# Computed interface changes in an antibody Fv against the sporulation protein YqfC

## The target and its site

The target is the sporulation protein YqfC from a Clostridia bacterium; the sequence used here may be one domain of it. The binder is an antibody Fv, a paired VH and VL. The structures and the changes in binding described here are all computed, by a model that judges predicted interfaces, and none has been measured.

Target: MAKKKSRVAQKTRQLQEQVVDLLEMPQDVLLDLPKLTMTGRQKLLLENHRGIIEYGLTRVRVKTTAGQLTILGEELLLKNLKPGEMLVEGKISSVTIED

The site combines strand residues (I53, E54, Y55, R59, E74 and L78) with loop residues (I52, G56, L57, T58, E75 and L81). It has two characters. I52, I53, L57, L78 and L81 offer greasy surface, with Y55 adding an aromatic ring, while E54, E74 and E75 bring negative charge.

Starting design: VH: EVQLQQSGPELVKPGASVKMSCKASGYTFTLYALHWVKQKPGQGLEWIGYIIPSSGKTKYNEKFKGKATLTSDKSSSTAYMELSSLTSEDSAVYYCARDSNFDYWGQGTLVTVSA VL: DIVMTQSPATLSVTPGDRVSLSCRASQSIGIILHWYRQKSHESPRLLIKYATESLSGIPSRFSGSGSGSDFTLSINSVEPEDVGVYYCQNTLTAPWTFGSGTKLEIK

Here is the predicted structure of the unmutated complex.
């Protein structure tokens, strides 16, 4: 009982330290990098992009500080547009970053 | 250079069907959807629907469901639209346009429905 | 459906005039709006994409502005070749609706 609780507490502390390290990153570094969050193959939330290069049903291309982001698929649609933010919905077949 | 070459004008009778073509060149046909647009004489532009050549998937404006049928042939890089049960309201120029902000348009196909 | 409202319906100008064409969307479309010019007996031609971005080969006198639901196409010195009908279009979601157009004429 005590050994089992001690292992859980140690693992929890390691996870908390990892979260604190991420939270201590300078905000301007995090704001400069594109952040991609995918839900399955149907949704991709893109944050901190630098502009749309191309938006169509089979291709979405976007500038980022990490390079050109290309999303291929079918019936791709942009939702919830805000400055530097977009949600791509559809049947996503690939996501690539090129210089 | 990207080109969309459409078939020539059609003079048809009410109740008939017509099938027109849009041949693409200068780009990889399967990488872009194709849209179809109607323009009645002296009037504005009306979106009909699209086809995705890679899969054959289509979507139609509700106004044109049952009127328009979109198909494509990857081997010839050609998209087709068939209009059925023609009436005088179908007399118009019909354009094909390439997806990604409709950056390239065909020259249009004039359809005239006359008794 | 997103309704695109253009004004004025007709604009009669003298060469050299600065003009502004208005386009309003019935709901926000962000910057996903495009402008076309259609000359008599021709297909439409894309002039401005994503509200403000001019295509290569489009004269610098054309510029676009706006975001959300209110957009403007500006021509800072109209030339005779600019005669035609100008359309705005939503391509954010289907149906990909066009405005009713603004006809530009020379006096």
């Amino acid at each position: 009982m005590a050994k089992k609780k001690s292992r859980v507490a140690q693992k929890t502390r390691q996870l908390q330290e990892q979260v604190v390290d991420l939270l201590e990153m300078p905000q301007d570094v995090l704001l400069d990098l594109p952040k991609l969050t995918m839900t399955g193959r149907q949704k991709l939330l893109l944050e901190n992009h630098r502009g749309i290069i191309e938006y169509g049903l089979t291709r979405v291309r976007v500038k980022t500080t990490a390079g050109q982001l290309t999303i291929l698929g079918e019936e791709l649609l942009l939702k919830n547009l805000k400055p530097g933010e977009m949600l791509v919905e559809g049947k996503i077949s690939s996501v690539t970053i090129e210089d | 250079e990207v080109q969309l070459q459409q078939s020539g004008p059609e003079l048809v009778k009410p109740g008939a069907s017509v099938k027109m073509s849009c041949k693409a060149s200068g780009y990889t046909f399967t990488l872009y959807a194709l849209h179809w647009v109607k323009q009645k004489p002296g009037q504005g532009l009306e979106w009909i629907g699209y086809i995705i050549p890679s899969s054959g998937k289509t979507k139609y404006n509700e106004k044109f469901k049952g009127k328009a049928t979109l198909t494509s042939d990857k081997s010839s890089s050609t998209a087709y639209m068939e209009l059925s049960s023609l009436t005088s309201e179908d007399s118009a120029v019909y354009y094909c346009a390439r997806d990604s902000n409709f950056d390239y348009w065909g020259q249009g196909t004039l359809v005239t429905v006359s008794a | 459906d997103i309704v695109m409202t253009q004004s004025p319906a007709t604009l009669s100008v003298t060469p050299g005039d600065r003009v502004s064409l208005s386009c309003r969307a019935s709901q926000s479309i962000g910057i996903i709006l495009h402008w076309y010019r259609q000359k008599s007996h021709e297909s439409p031609r894309l002039l401005i994409k994503y509200a403000t971005e001019s295509l290569s080969g489009i004269p610098s006198r054309f510029s676009g502005s706006g975001s959300g639901s209110d957009f403007t196409l500006s021509i800072n010195s109209v030339e005779p070749e600019d005669v035609g009908v100008y359309y705005c279009q939503n391509t954010l979601t289907a149906p990909w609706t066009f405005g009713s157009g603004t006809k530009l004429e020379i006096k």

Residues are numbered sequentially along each chain. In the starting model, VH lies over L57 and the glutamates. Y50 and A33 rest against L57, Y50 also hydrogen-bonds to E75, and I52 sits against E74 and E75. D99 covers G56 and L57 and hydrogen-bonds to the backbone of L57, while S100 bonds to E54 and S55 to E74. Y32 lies against R59, and the backbone of L31 bonds to T58. VL covers the other side: I32 and Y50 meet Y55, the backbone of L92 bonds to Y55, and W96 adds its ring against L57.

Each variant below is compared with the working design, meaning the best design up to that point.

## VH K57->T

K57 is in CDR-H2, at the edge of the site, where its long, positively charged side chain makes only marginal contact with the target's E75. The replacement, threonine, is shorter and uncharged but still polar.

This variant is more likely to bind, by the model, and becomes the working design. T57 now rests against E75. Elsewhere, VH Y50 gives up its hydrogen bond to E75 and VL Y50 no longer lies against Y55, so the contacts are mixed and only partly explain the gain. A smaller side chain may simply fit more closely beside E75.

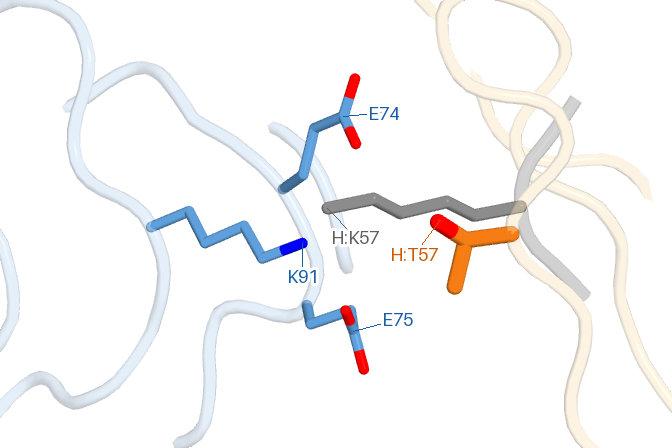
VH K57->T with target residues E74, E75 and K91; the old side chain is gray, the new one orange and the target blue. In every panel, a dashed line is a polar contact in that particular model; some don't hold up in repeat predictions, and the text doesn't count them.

## VH D99->Y with VL L92->F

D99 is in CDR-H3, against the target's G56 and L57, with its side chain hydrogen-bonded to the backbone of L57. L92 is in CDR-L3; its backbone bonds to Y55 and its side chain touches L81. Both replacements bring in large aromatic rings.

The model rates this variant far less likely to bind, and the working design stays as it was. It finds no arrangement it trusts, so no new contacts can be read for Y99 or F92. Tyrosine lacks the compact, charged group that aspartate offers to L57, which may matter here, but the paired edits cannot be separated.

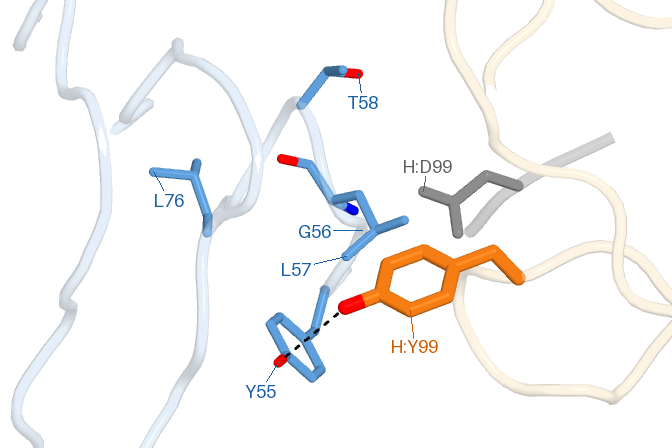
VH D99->Y with target residues Y55, G56, L57, T58 and L76.

## VH S54->E with VH D99->I

In the working design, S54 in CDR-H2 hydrogen-bonds to the target's E74. D99 keeps its place over G56 and L57 and its bond to the L57 backbone. One replacement adds a negative charge; the other exchanges a negative charge for a greasy, branched side chain.

The result scores far below the working design, which is kept. Again the predicted complex is too uncertain to show what E54 or I99 of VH would touch. Glutamate would bring like charge towards E74, and isoleucine cannot make the side-chain hydrogen bond that aspartate makes. Either could contribute, and the pair does not show which weighs more.

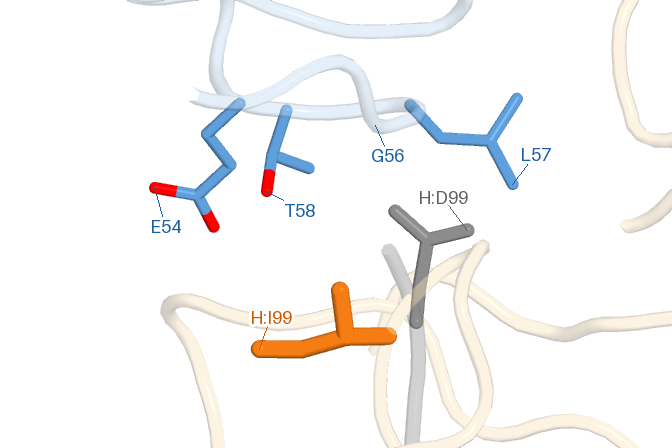
VH D99->I, laid onto the earlier design's pose, with target residues E54, G56, L57 and T58.

## VH I52->E with VH S100->H

I52 is in CDR-H2, its greasy side chain lying against the target's E74 and E75. S100 is in CDR-H3 and hydrogen-bonds to E54. The replacements put an acid at the first position and a larger, ring-bearing polar residue at the second.

By the model, this variant is expected to be a far weaker binder, so neither replacement is carried forward. There is no dependable placement for either new side chain. Like charges facing each other across E52 of VH and the target's E74 and E75 are a plausible cause, although the histidine may also play a part.

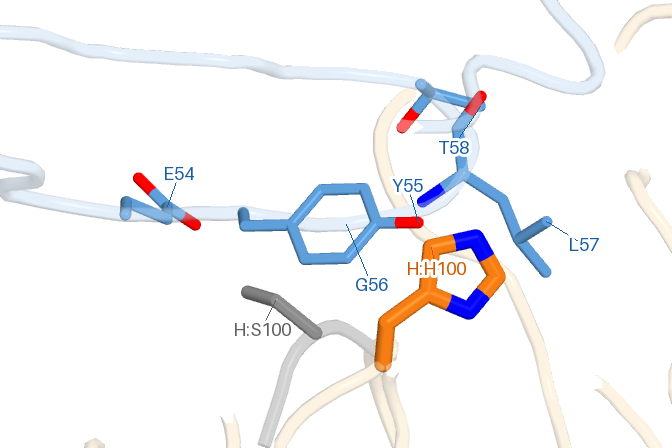
VH S100->H, laid onto the earlier design's pose, with target residues E54, Y55, G56, L57 and T58.

## VH Y50->K

Y50 is in CDR-H2 and lays its aromatic side chain against the target's L57. Lysine is long and flexible, and its positive charge could in principle suit the nearby E75.

This single replacement scores far below the working design, which remains unchanged. No confident interface is predicted for it. The likely reason is that lysine cannot supply the broad aromatic surface that tyrosine places on L57, and the chance of pairing with E75 does not appear to make up for that.

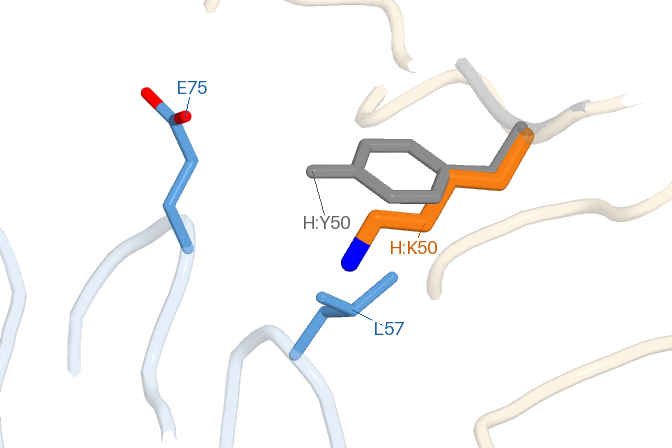
VH Y50->K, laid onto the earlier design's pose, with target residues L57 and E75.

## VH I52->T

Here I52, still resting against the target's E74 and E75, is exchanged for threonine, which is similarly branched but smaller and more polar.

The variant is less likely to bind, by the model, and I52 is retained. T52 keeps its contact with E74 but not the one with E75. On the light chain, Y50 regains contact with Y55 and L92 reaches L78, yet these additions do not rescue the prediction. Threonine probably offers too little greasy surface at this position.

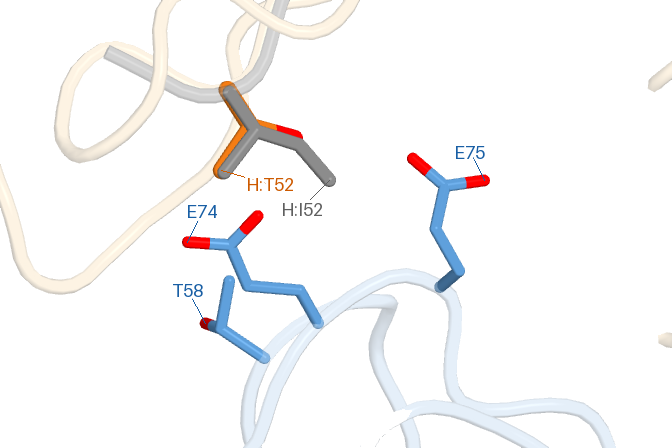
VH I52->T with target residues T58, E74 and E75.

## VH L31->S with VL T91->A

L31 is in CDR-H1, where its backbone, rather than its side chain, hydrogen-bonds to the target's T58. T91 is in CDR-L3 and only grazes Y55. Both replacements are small: serine is polar, alanine is not.

Together they make a variant that scores above the working design and takes its place. The listed contacts are unchanged: the backbone of S31 still bonds to T58, and A91 still sits at the margin of Y55. The contacts therefore do not explain the gain, and it cannot be assigned to either replacement.

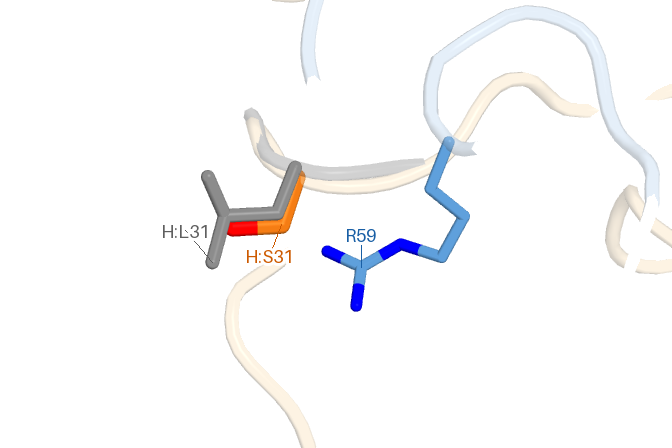
VH L31->S with target residue R59.

## VH S100->G

S100 of CDR-H3 both touches the target's E54 and hydrogen-bonds to it. Glycine has no side chain with which to do either.

The model sees no real difference in expected binding, and S100 stays in the working design. G100 makes only slight contact with E54, Y55 and G56, while its neighbour N101 moves against E54. That new contact may offset the lost hydrogen bond.

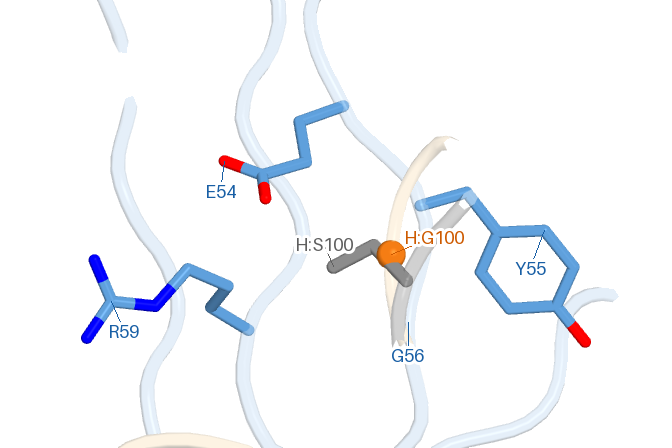
VH S100->G with target residues E54, Y55, G56 and R59.

## VL I32->L with VL W96->K

I32 is in CDR-L1 and lies against the target's Y55. W96 is in CDR-L3 and covers part of L57 with its large ring. Leucine is a near match for isoleucine in size and greasiness; lysine is a sharp departure from tryptophan.

Predicted binding falls a long way, and the working design is not altered. The model gives no reliable position for L32 or K96. Losing aromatic surface over L57 is the more obvious suspect, but the leucine was not tested apart from it.

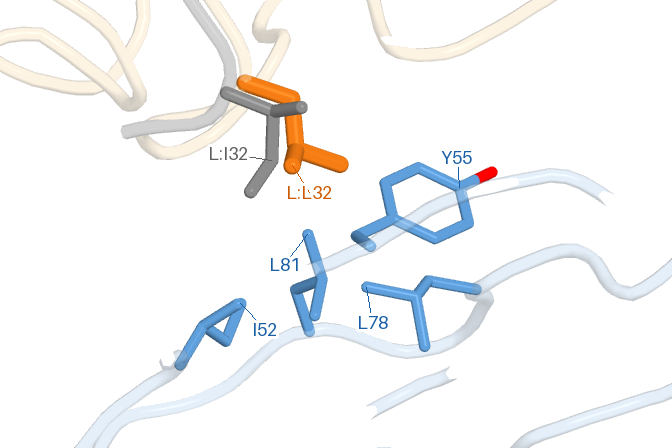
VL I32->L, laid onto the earlier design's pose, with target residues I52, Y55, L78 and L81.

## VL G30->A

G30 is in CDR-L1 and has no steady contact with the target. Alanine adds a single methyl group.

The variant scores level with the working design, which keeps its glycine. A30 does reach the target, resting against L81, but so small a greasy contact seems to add little to the predicted binding.

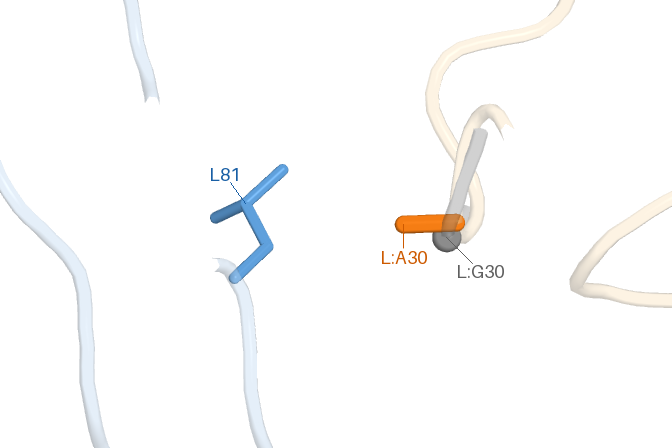
VL G30->A with target residue L81.

## VH S31->R with VH Y50->R

S31 holds T58 through its backbone, and Y50 lies against L57. Both replacements are long and positively charged, on a target site rich in glutamate.

The model expects a far weaker binder, so S31 and Y50 remain. The new arginines have no trustworthy placement. As with lysine at the same position, R50 lacks tyrosine's aromatic ring for L57, which may be the main loss. The effect of R31 cannot be judged separately.

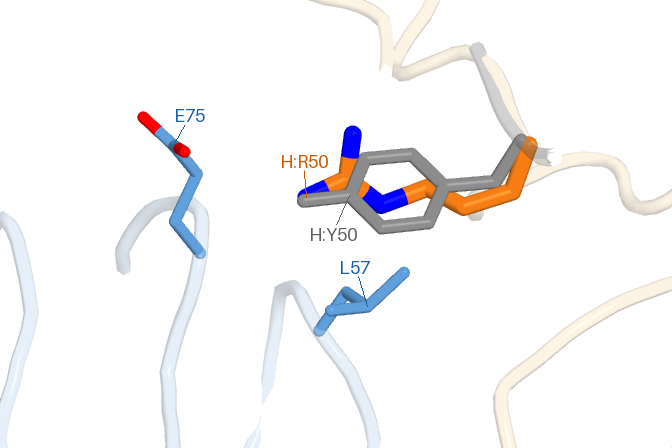
VH Y50->R, laid onto the earlier design's pose, with target residues L57 and E75.

## VH S55->N with VL Y50->L

S55 is in CDR-H2 and hydrogen-bonds to the target's E74. VL Y50, in CDR-L2, lies against I52 and E54, and its side chain bonds to the backbone of Y55. Asparagine is larger than serine but still polar; leucine is greasy and has no polar group.

This variant scores below the working design, and neither replacement is kept. N55 preserves the bond to E74. L50 rests against I52 and I53 but has lost the bond to Y55, which a leucine side chain cannot make. That loss is the likelier cause, though the pairing leaves some doubt.

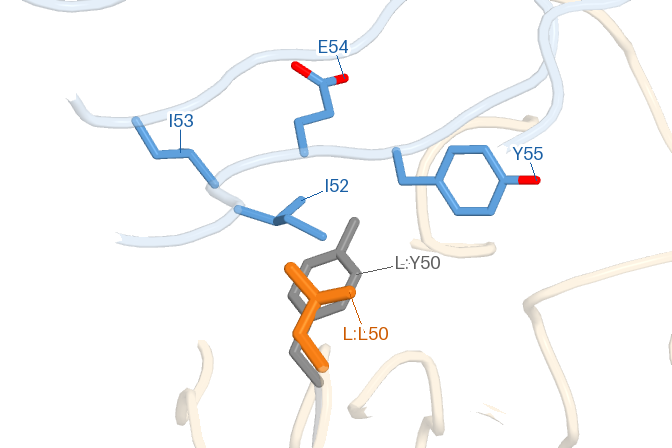
VL Y50->L with target residues I52, I53, E54 and Y55.

## VL P95->A

P95 is in CDR-L3, next to W96, and does not itself have steady contact with the target. Alanine is smaller and lacks proline's ring.

The variant is less likely to bind, by the model, and P95 is retained. A95 makes no steady contact either, so the interface offers no direct explanation for the drop.

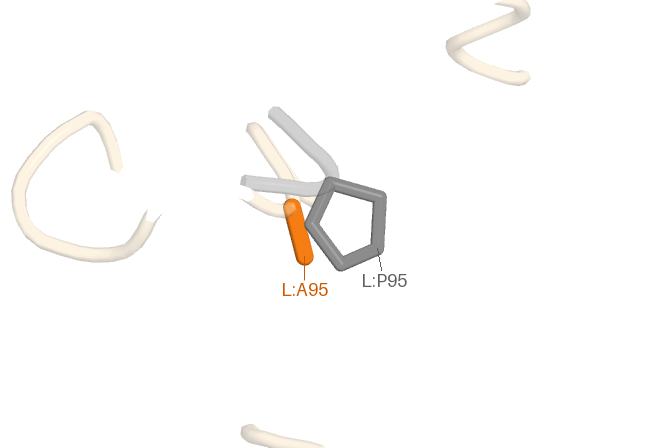
VL P95->A, with no target residue close enough to be drawn.

## VH A33->S

A33 is in CDR-H1, its small side chain set against the target's L57. Serine is nearly the same size but polar.

It is expected to be a weaker binder than the working design, which keeps A33. S33 still touches L57, but D99 loses its contacts with G56 and L57, along with its hydrogen bond to the L57 backbone, and ends up near the like-charged E54. The disturbance around D99 probably accounts for the drop.

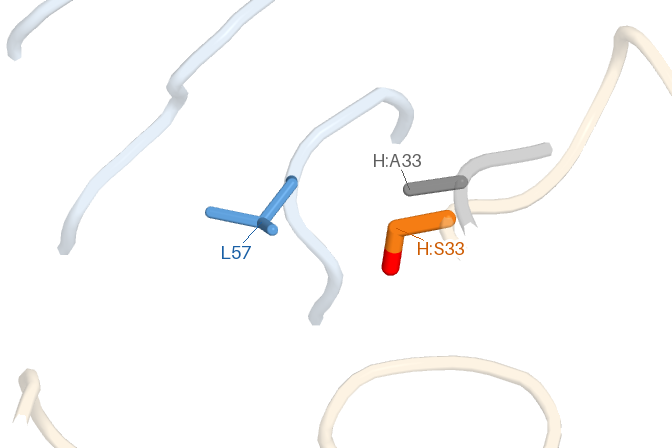
VH A33->S with target residue L57.

## VH N101->Y

N101 is in CDR-H3, beside S100, and has no steady contact with the target in the working design. Tyrosine is much larger and brings an aromatic ring.

Predicted binding is essentially unchanged, and N101 stays. Y101 does settle against E54, but a ring beside a charged side chain seems to bring no clear benefit here.

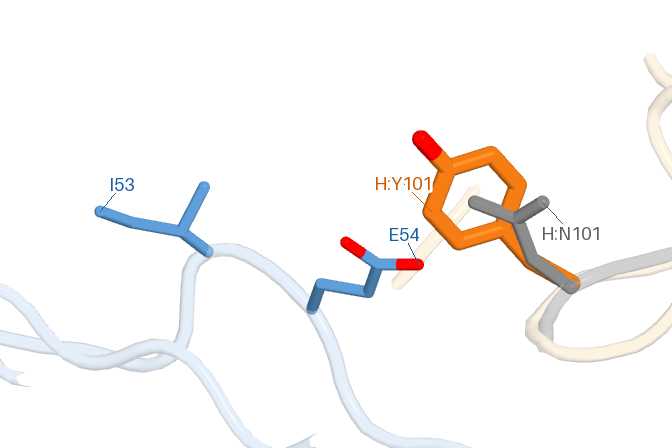
VH N101->Y with target residues I53 and E54.

## The final design

The best design carries VH L31->S, VH K57->T and VL T91->A. By the model, it is far more likely to bind than the starting design, and its predicted interface is confident.

Final design: VH: EVQLQQSGPELVKPGASVKMSCKASGYTFTSYALHWVKQKPGQGLEWIGYIIPSSGTTKYNEKFKGKATLTSDKSSSTAYMELSSLTSEDSAVYYCARDSNFDYWGQGTLVTVSA VL: DIVMTQSPATLSVTPGDRVSLSCRASQSIGIILHWYRQKSHESPRLLIKYATESLSGIPSRFSGSGSGSDFTLSINSVEPEDVGVYYCQNALTAPWTFGSGTKLEIK

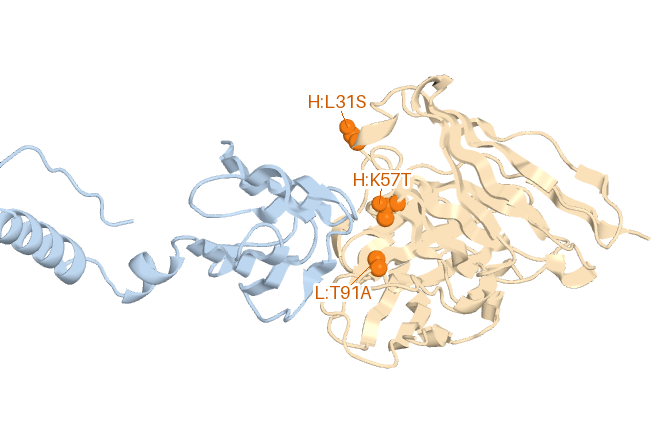
The whole final complex, with the target pale blue, the binder pale orange and the side chains that differ from the start shown as orange spheres.

## What this target wants from a binder

The predictions favor a binder that covers L57 with aromatic and small greasy side chains while meeting the surrounding glutamates with short polar ones. VH Y50 has the clearest case: lysine alone is far worse, and arginine fails in a pair. VH A33 should stay small and nonpolar, and VH I52 greasy, since threonine weakens the prediction and glutamate fails alongside another edit.

VH D99 appears valuable for its bond to the L57 backbone. Both of its replacements fail, though each came with a second edit. Near E74 and E75, serine at VH 54 and 55 and threonine at VH 57 suit the site; added negative charge there is best avoided, though that too was tried only in pairs. VH 100 and 101 and VL 30 tolerate the single changes tested.

On VL, the predictions favor keeping P95, for reasons the contacts do not show. Y50, W96, I32 and L92 all contribute contacts, but each was changed only in combination, so their individual weight remains open.